# Fitting a minibinder to a DUF86 protein

A phenylalanine sits amid a run of arginines and lysine on a DUF86 domain-containing protein from an Acidobacteriota bacterium. That mix of oily and charged side chains was the target site for a 78-residue minibinder.

The target sequence, possibly one domain of the protein: MKEHDDRFYLQHMRTCIANIEDDTSRGRAEFEQNRTERDAVMRNLQLLAESSMRLSDETRARFPDVEWRQMRKFRNVVVHDYTDIDYDVIWLIVSQHVPALKPQIERMLKEL

The starting binder: QIEYRRYKTEASPPPFIRWEPLPDGTGELSFGDPYLQFTRRFSPEELARSERDEEYDDQLDRELIREYKEVKRRLRRQ

Every structure and binding effect here was predicted by computation, not measured.

In the starting model, the binder's F16 rested on that phenylalanine, F74, and its hydrophobic neighbors. The binder's second helix ran from the target's basic R72 and K73 to an acidic loop carrying D81, D84 and D86. Each step made one or two swaps in the working design, the best binder up to that point.

## The hydrophobic patch and the helix beside it

Step 1 swapped G to D at position 32 and D to E at position 61, and the predicted binding verdict was unfavorable. The binder's G32, on the second strand, had grazed the target's V89 and L92. Its D61, on the second helix, had formed a salt bridge to the target's K73 and a hydrogen bond to N76. The variant could not be placed reliably and was dropped. A charge beside oily residues or an overlong acid could each have been responsible.

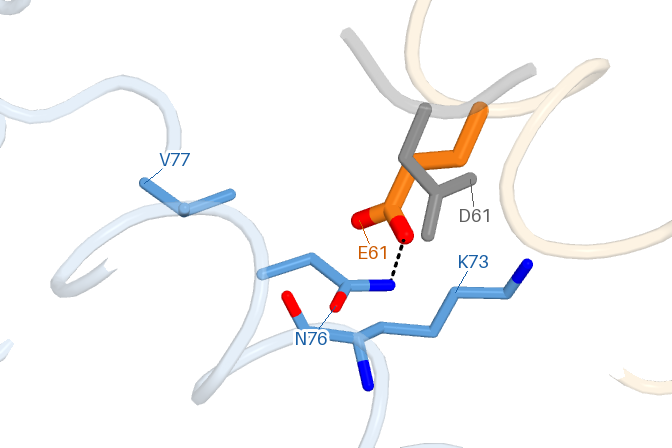
D to E at position 61 near the target's K73, N76 and V77, with the old side chain gray, the new one orange and target residues blue. Throughout, dashed lines are the polar contacts of just the one model drawn; a bond that most other predictions lack is treated as absent in the text.

After step 2, F to V at position 16 and D to Y at position 61, the binder was predicted to bind more loosely. Its loop residue F16 had covered the target's F74, V77, V89, L92 and I93. Valine offers less surface, and tyrosine cannot replace the salt bridge to the target's K73. With no dependable model of the complex, either explanation remained a guess. The starting design stood.

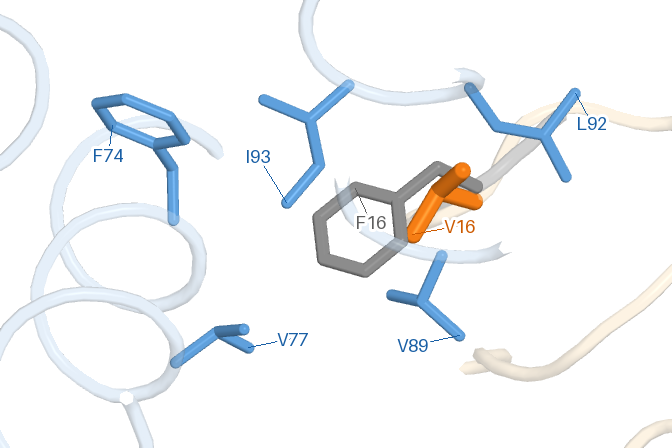
F to V at position 16, with the target's F74, V77, V89, L92 and I93.

## The acidic loop and the neighboring patch

In step 3, the variant with K to Y at position 69 was predicted to bind far more tightly than the working design. On the binder's second helix, lysine had formed salt bridges with the target's D81 and D84. Tyrosine instead lay against the target's Y82, I85 and D86, while the binder's F31 picked up the target's V89. Burying a ring against this loop was probably worth more than charge pairs competing with water. Y69 was carried forward.

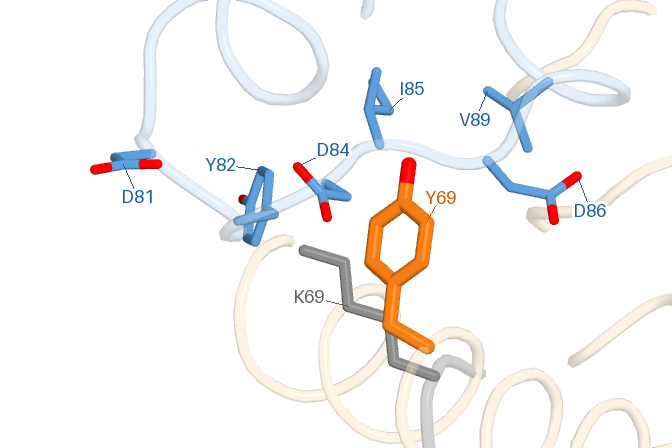
K to Y at position 69, with the target's D81, Y82, D84, I85 and D86.

Step 4, F to P at position 16 with D to T at position 33, was computed to be a large improvement. Proline kept hold of the target's L92 and I93, though it covered less of the patch. On the second strand, the binder's D33 had sat near the target's like-charged D86 and D88, whereas threonine nestled against D88, V89 and L92. The binder's D58 also gained salt bridges to the target's R72 and R75. Less repulsion and a stiffer loop were both plausible causes, and both swaps were kept.

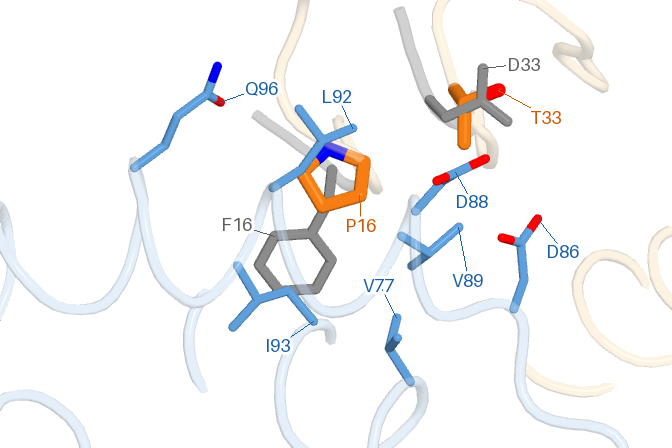
F to P at position 16 and D to T at position 33, with the target's D86, D88, V89, L92 and I93.

Step 5 put K to Y at position 72 in the binder: predicted to be on par with the working design. This second-helix position traded a salt bridge with the target's D86 for packing against the same residue. The charge pair seemed replaceable, but with no clear gain, lysine stayed.

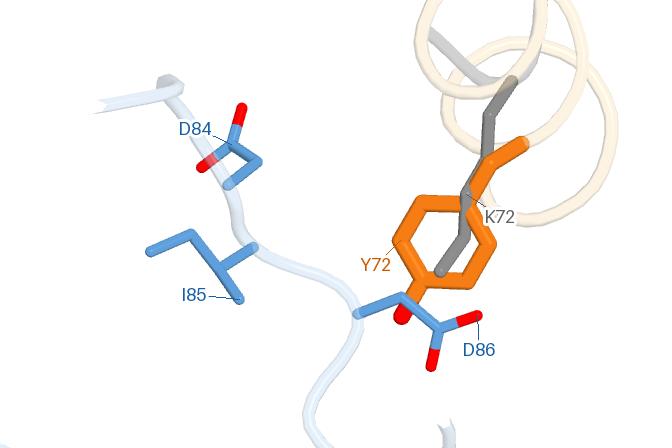
K to Y at position 72, with the target's D84, I85 and D86.

Applied to the working design in step 6, R to N at position 66 and Y to Q at position 68 strongly disfavored predicted binding. On the second helix, R66 had only brushed the target's Y82, while Y68 had leaned on and hydrogen-bonded to the target's D86. That made the lost tyrosine the likelier culprit, although the variant had no trustworthy placement to check. Neither swap was kept.

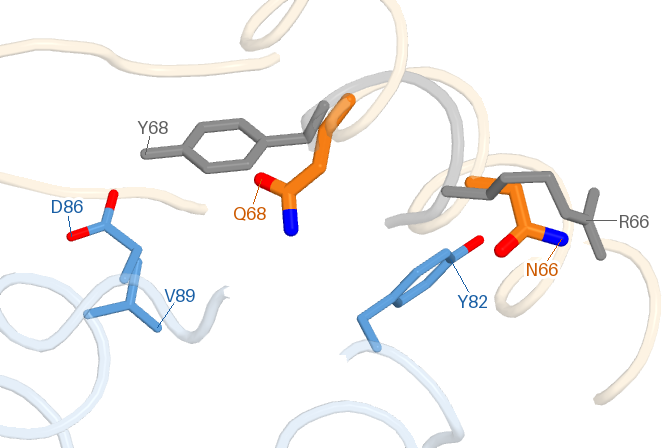
Y to Q at position 68 and R to N at position 66, laid onto the earlier design's pose beside the target's Y82, D86 and V89.

For step 7, G to Q at position 32 and Y to M at position 69, the computed verdict was strongly unfavorable. The binder's Y69 had both packed along the target's loop and hydrogen-bonded to its backbone at D86. Methionine has neither ring nor hydroxyl, and glutamine may have crowded the target's V89 and L92 where glycine had fit. The bound arrangement was too uncertain to separate these ideas, and the pair was discarded.

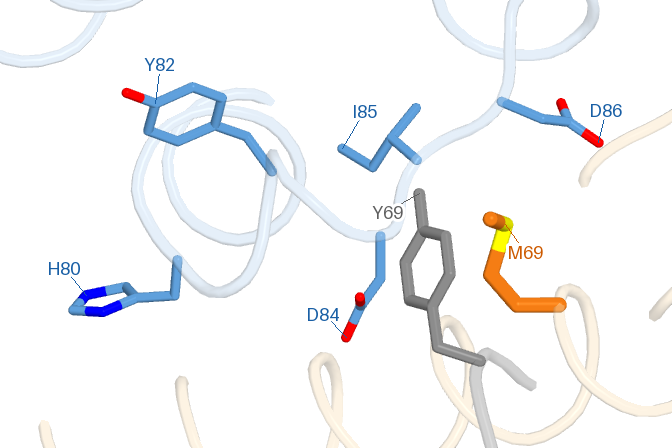
Y to M at position 69, with the target's Y82, D84, I85 and D86.

## Along the basic stretch

After step 8, I to T at position 17 and K to Q at position 72, the binder was expected to bind far more loosely. On the first strand, threonine preserved isoleucine's backbone hydrogen bond to the target's Q70 and its contact with K73, but lost V77. Glutamine reduced the salt bridge with the target's D86 to a hydrogen bond. Since step 5 had tolerated losing that bridge, suspicion fell mainly on the missing isoleucine. Both swaps were dropped.

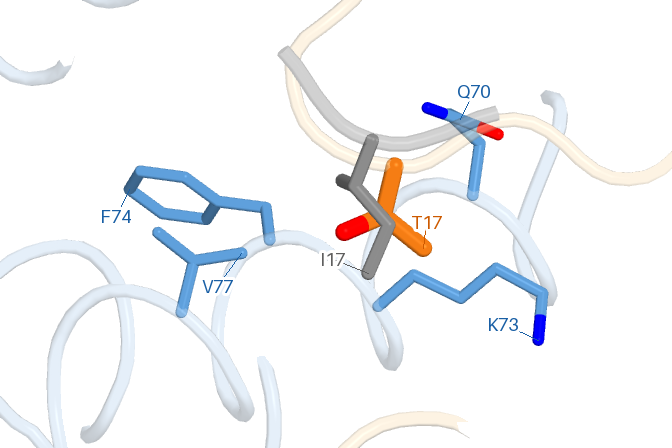
I to T at position 17, with the target's Q70, K73, F74 and V77.

With E to K at position 51 and D to L at position 58, the step 9 complex was modelled as less tight than that of the working design, which stayed in place. Position 51, on the first helix, hardly reached the target either way. On the second helix, D58 had paired with the target's R72 and R75 and hydrogen-bonded to N76, whereas leucine merely rested on N76. Removing an acid from such basic surroundings was the probable cost.

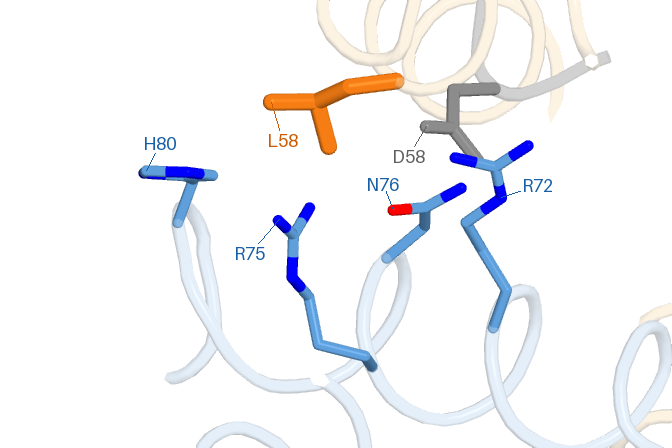
D to L at position 58, with the target's R72, R75 and N76.

Step 10, W to F at position 19 with L to A at position 60, was a predicted improvement. The first-strand tryptophan had lain against the target's R69 and K73, and phenylalanine retained only R69. Position 60, on the second helix, made no lasting target contact before or after. The contacts did not explain the gain. Both swaps joined the working design.

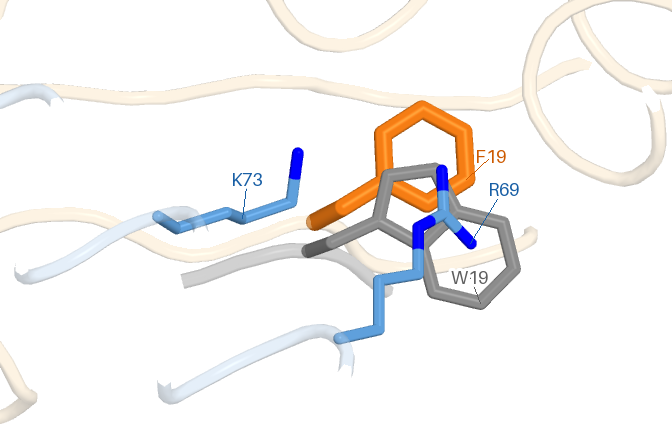
W to F at position 19, with the target's R69 and K73.

## The binder's second strand and second helix

Step 11 introduced L to M at position 29 and T to S at position 33: by prediction, a poorer binder than the working design. On the second strand, either residue at 29 only skimmed the target's K73. Serine kept the target's D88 but lost V89, and the binder's P16 slipped off the target's V89 and L92. Threonine's methyl group may have helped seat this region. Neither swap was retained.

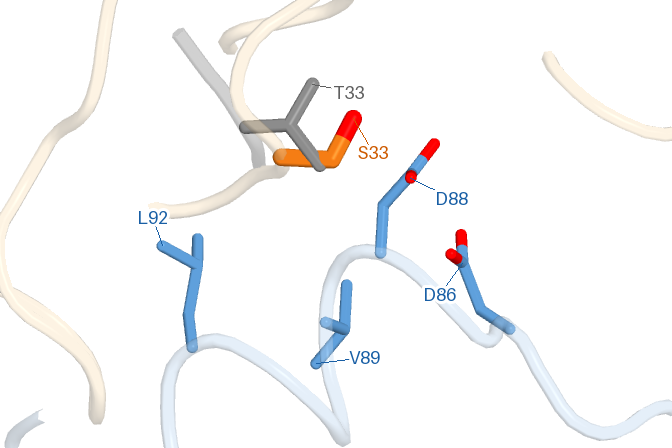
T to S at position 33, with the target's D86, D88, V89 and L92.

For step 12, S to F at position 12 and K to Y at position 72, the predicted verdict was neutral. The binder's loop serine had just reached the target's Q96, and phenylalanine found no consistent partner. Tyrosine again exchanged the salt bridge to the target's D86 for packing. The working design was unchanged.

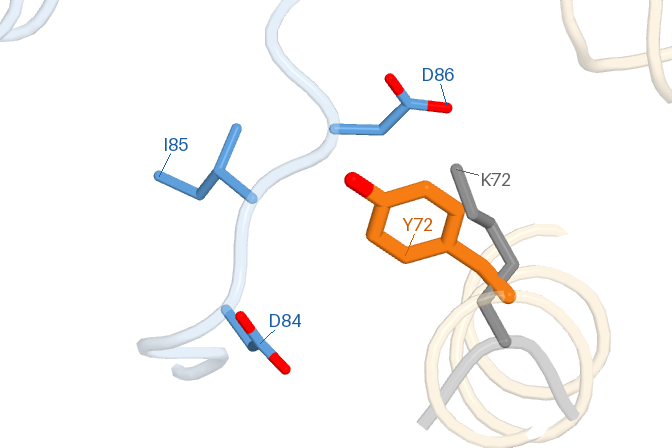
K to Y at position 72, beside the target's D84, I85 and D86.

After step 13, K to R at position 72, the binder was expected to bind as before. Arginine kept the salt bridge to the target's D86 and reached D84 as well, through both charge and a bond to its backbone. Such surface interactions may barely repay the cost of shedding water. Lysine remained.

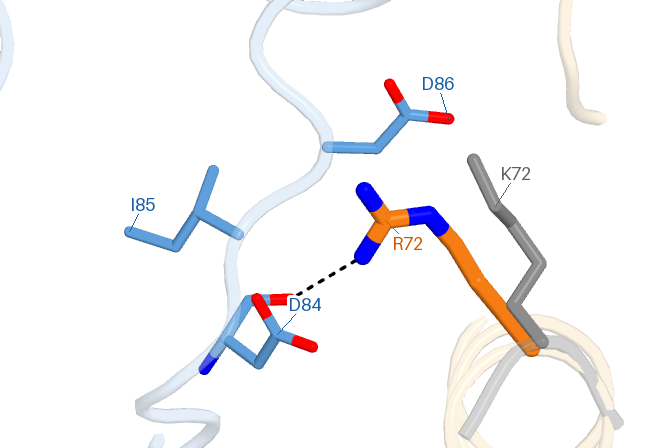
K to R at position 72, with the target's D84, I85 and D86.

Applied in step 14, E to W at position 54 and I to W at position 65 heavily disfavored modelled binding. Both lay on the second helix. Position 54 lost its salt bridge to the target's R72, though tryptophan packed against R72 and M53. At 65, tryptophan still touched the target's V77 but swapped packing on N76 for a bond to its backbone. Lost charge pairing or excess bulk could explain the result, and both swaps were abandoned.

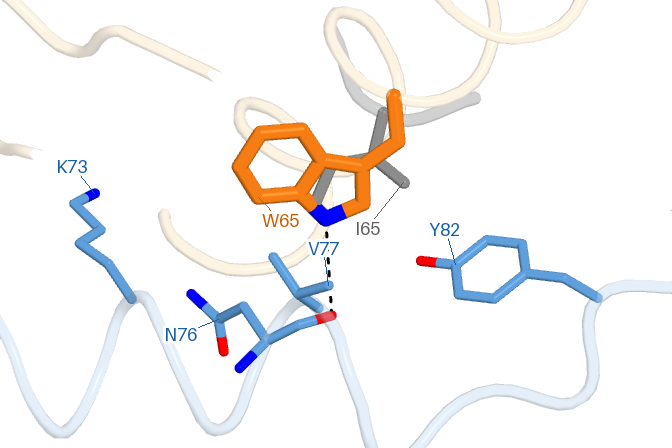
I to W at position 65, with the target's K73, N76, V77 and Y82.

## Loops on both sides of the interface

In step 15, the variant with P to R at position 16 and R to S at position 62 was predicted to bind far less tightly than the working design. The binder's P16 had by now settled against the target's F74, V89, L92 and I93. Arginine turned toward the target's E67 and Q70 instead. Serine removed a second-helix charge near the target's R75, but any relief from repulsion was apparently outweighed by vacating the hydrophobic patch. The pair was rejected.

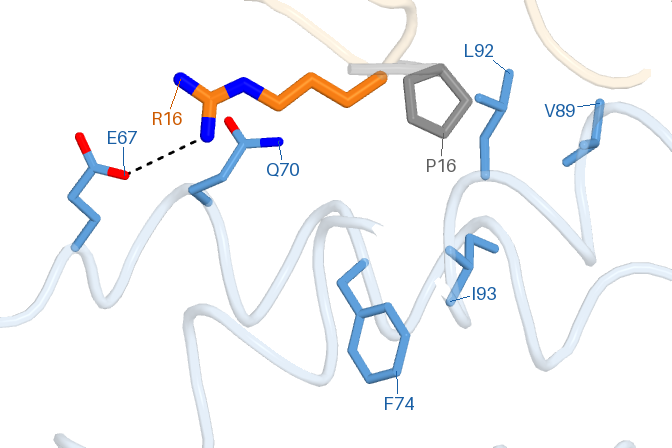
P to R at position 16, with the target's E67, Q70, F74, V89, L92 and I93.

Step 16, L to K at position 29 with Y to W at position 69, was computed to be a large setback. Where leucine had made slight contact with the target's K73, lysine brought a like charge. Tryptophan still covered the target's loop but lacked tyrosine's hydrogen bond to the D86 backbone. Either change could have hurt, and neither was kept.

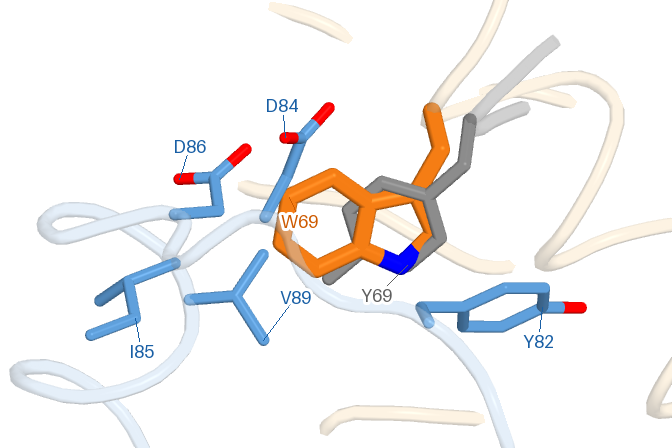
Y to W at position 69, with the target's Y82, D84, I85 and D86.

Step 17 made the swap P to R at position 14: predicted to be level with the working design. The loop proline had lightly touched the target's L92 and Q96, and arginine only grazed Q96. This position seemed too peripheral to matter much, and proline stayed.

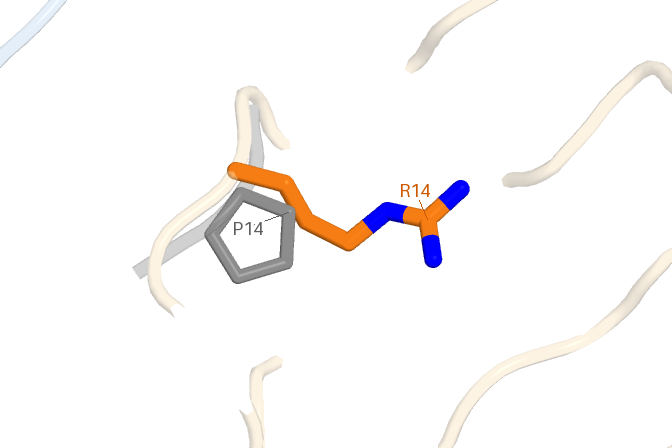
P to R at position 14, with no target residue close enough to draw.

## The interface as a whole

The best design overall came from step 10: QIEYRRYKTEASPPPPIRFEPLPDGTGELSFGTPYLQFTRRFSPEELARSERDEEYDDQADRELIREYYEVKRRLRRQ

It carried F to P at position 16, W to F at 19, D to T at 33, L to A at 60 and K to Y at 69, and was predicted to bind far better than the start, with a confidently modelled interface.

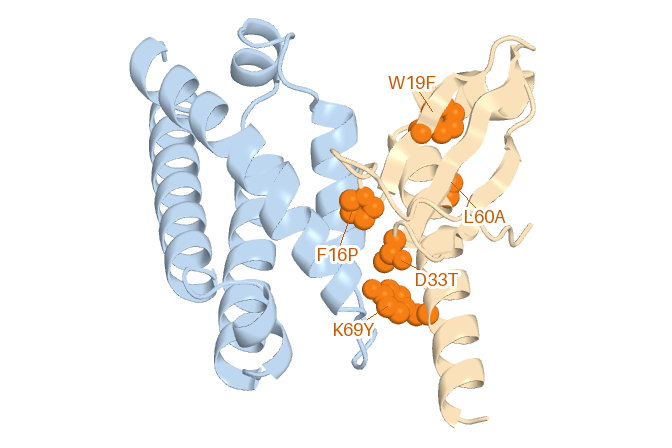
The final complex, with the target pale blue, the binder pale orange and side chains that differ from the start as orange spheres.

At the target's acidic loop, the predictions favored a tyrosine at binder position 69, packed against the target's Y82, I85 and D86 and bonded to the backbone. This was the only gain traced to a single swap. The binder's Y68 also engaged that loop, while position 72 accepted lysine, arginine or tyrosine.

Over the hydrophobic patch, they favored compact, uncharged binder residues: P16, I17, T33 and I65, alongside the ring of F31. Facing the target's R69, R72, K73 and R75, they favored a row of acids, supplied by the binder's E54, D57, D58 and D61.

The warnings came from paired swaps and were therefore less certain. The predictions argued against charge at binder positions 16 and 33, a positive residue at 29, anything larger than glycine at 32, and tryptophan at 65. They also discouraged trimming the binder's I17 or T33, replacing its tyrosines at 68 and 69, or giving up the acids along its second helix.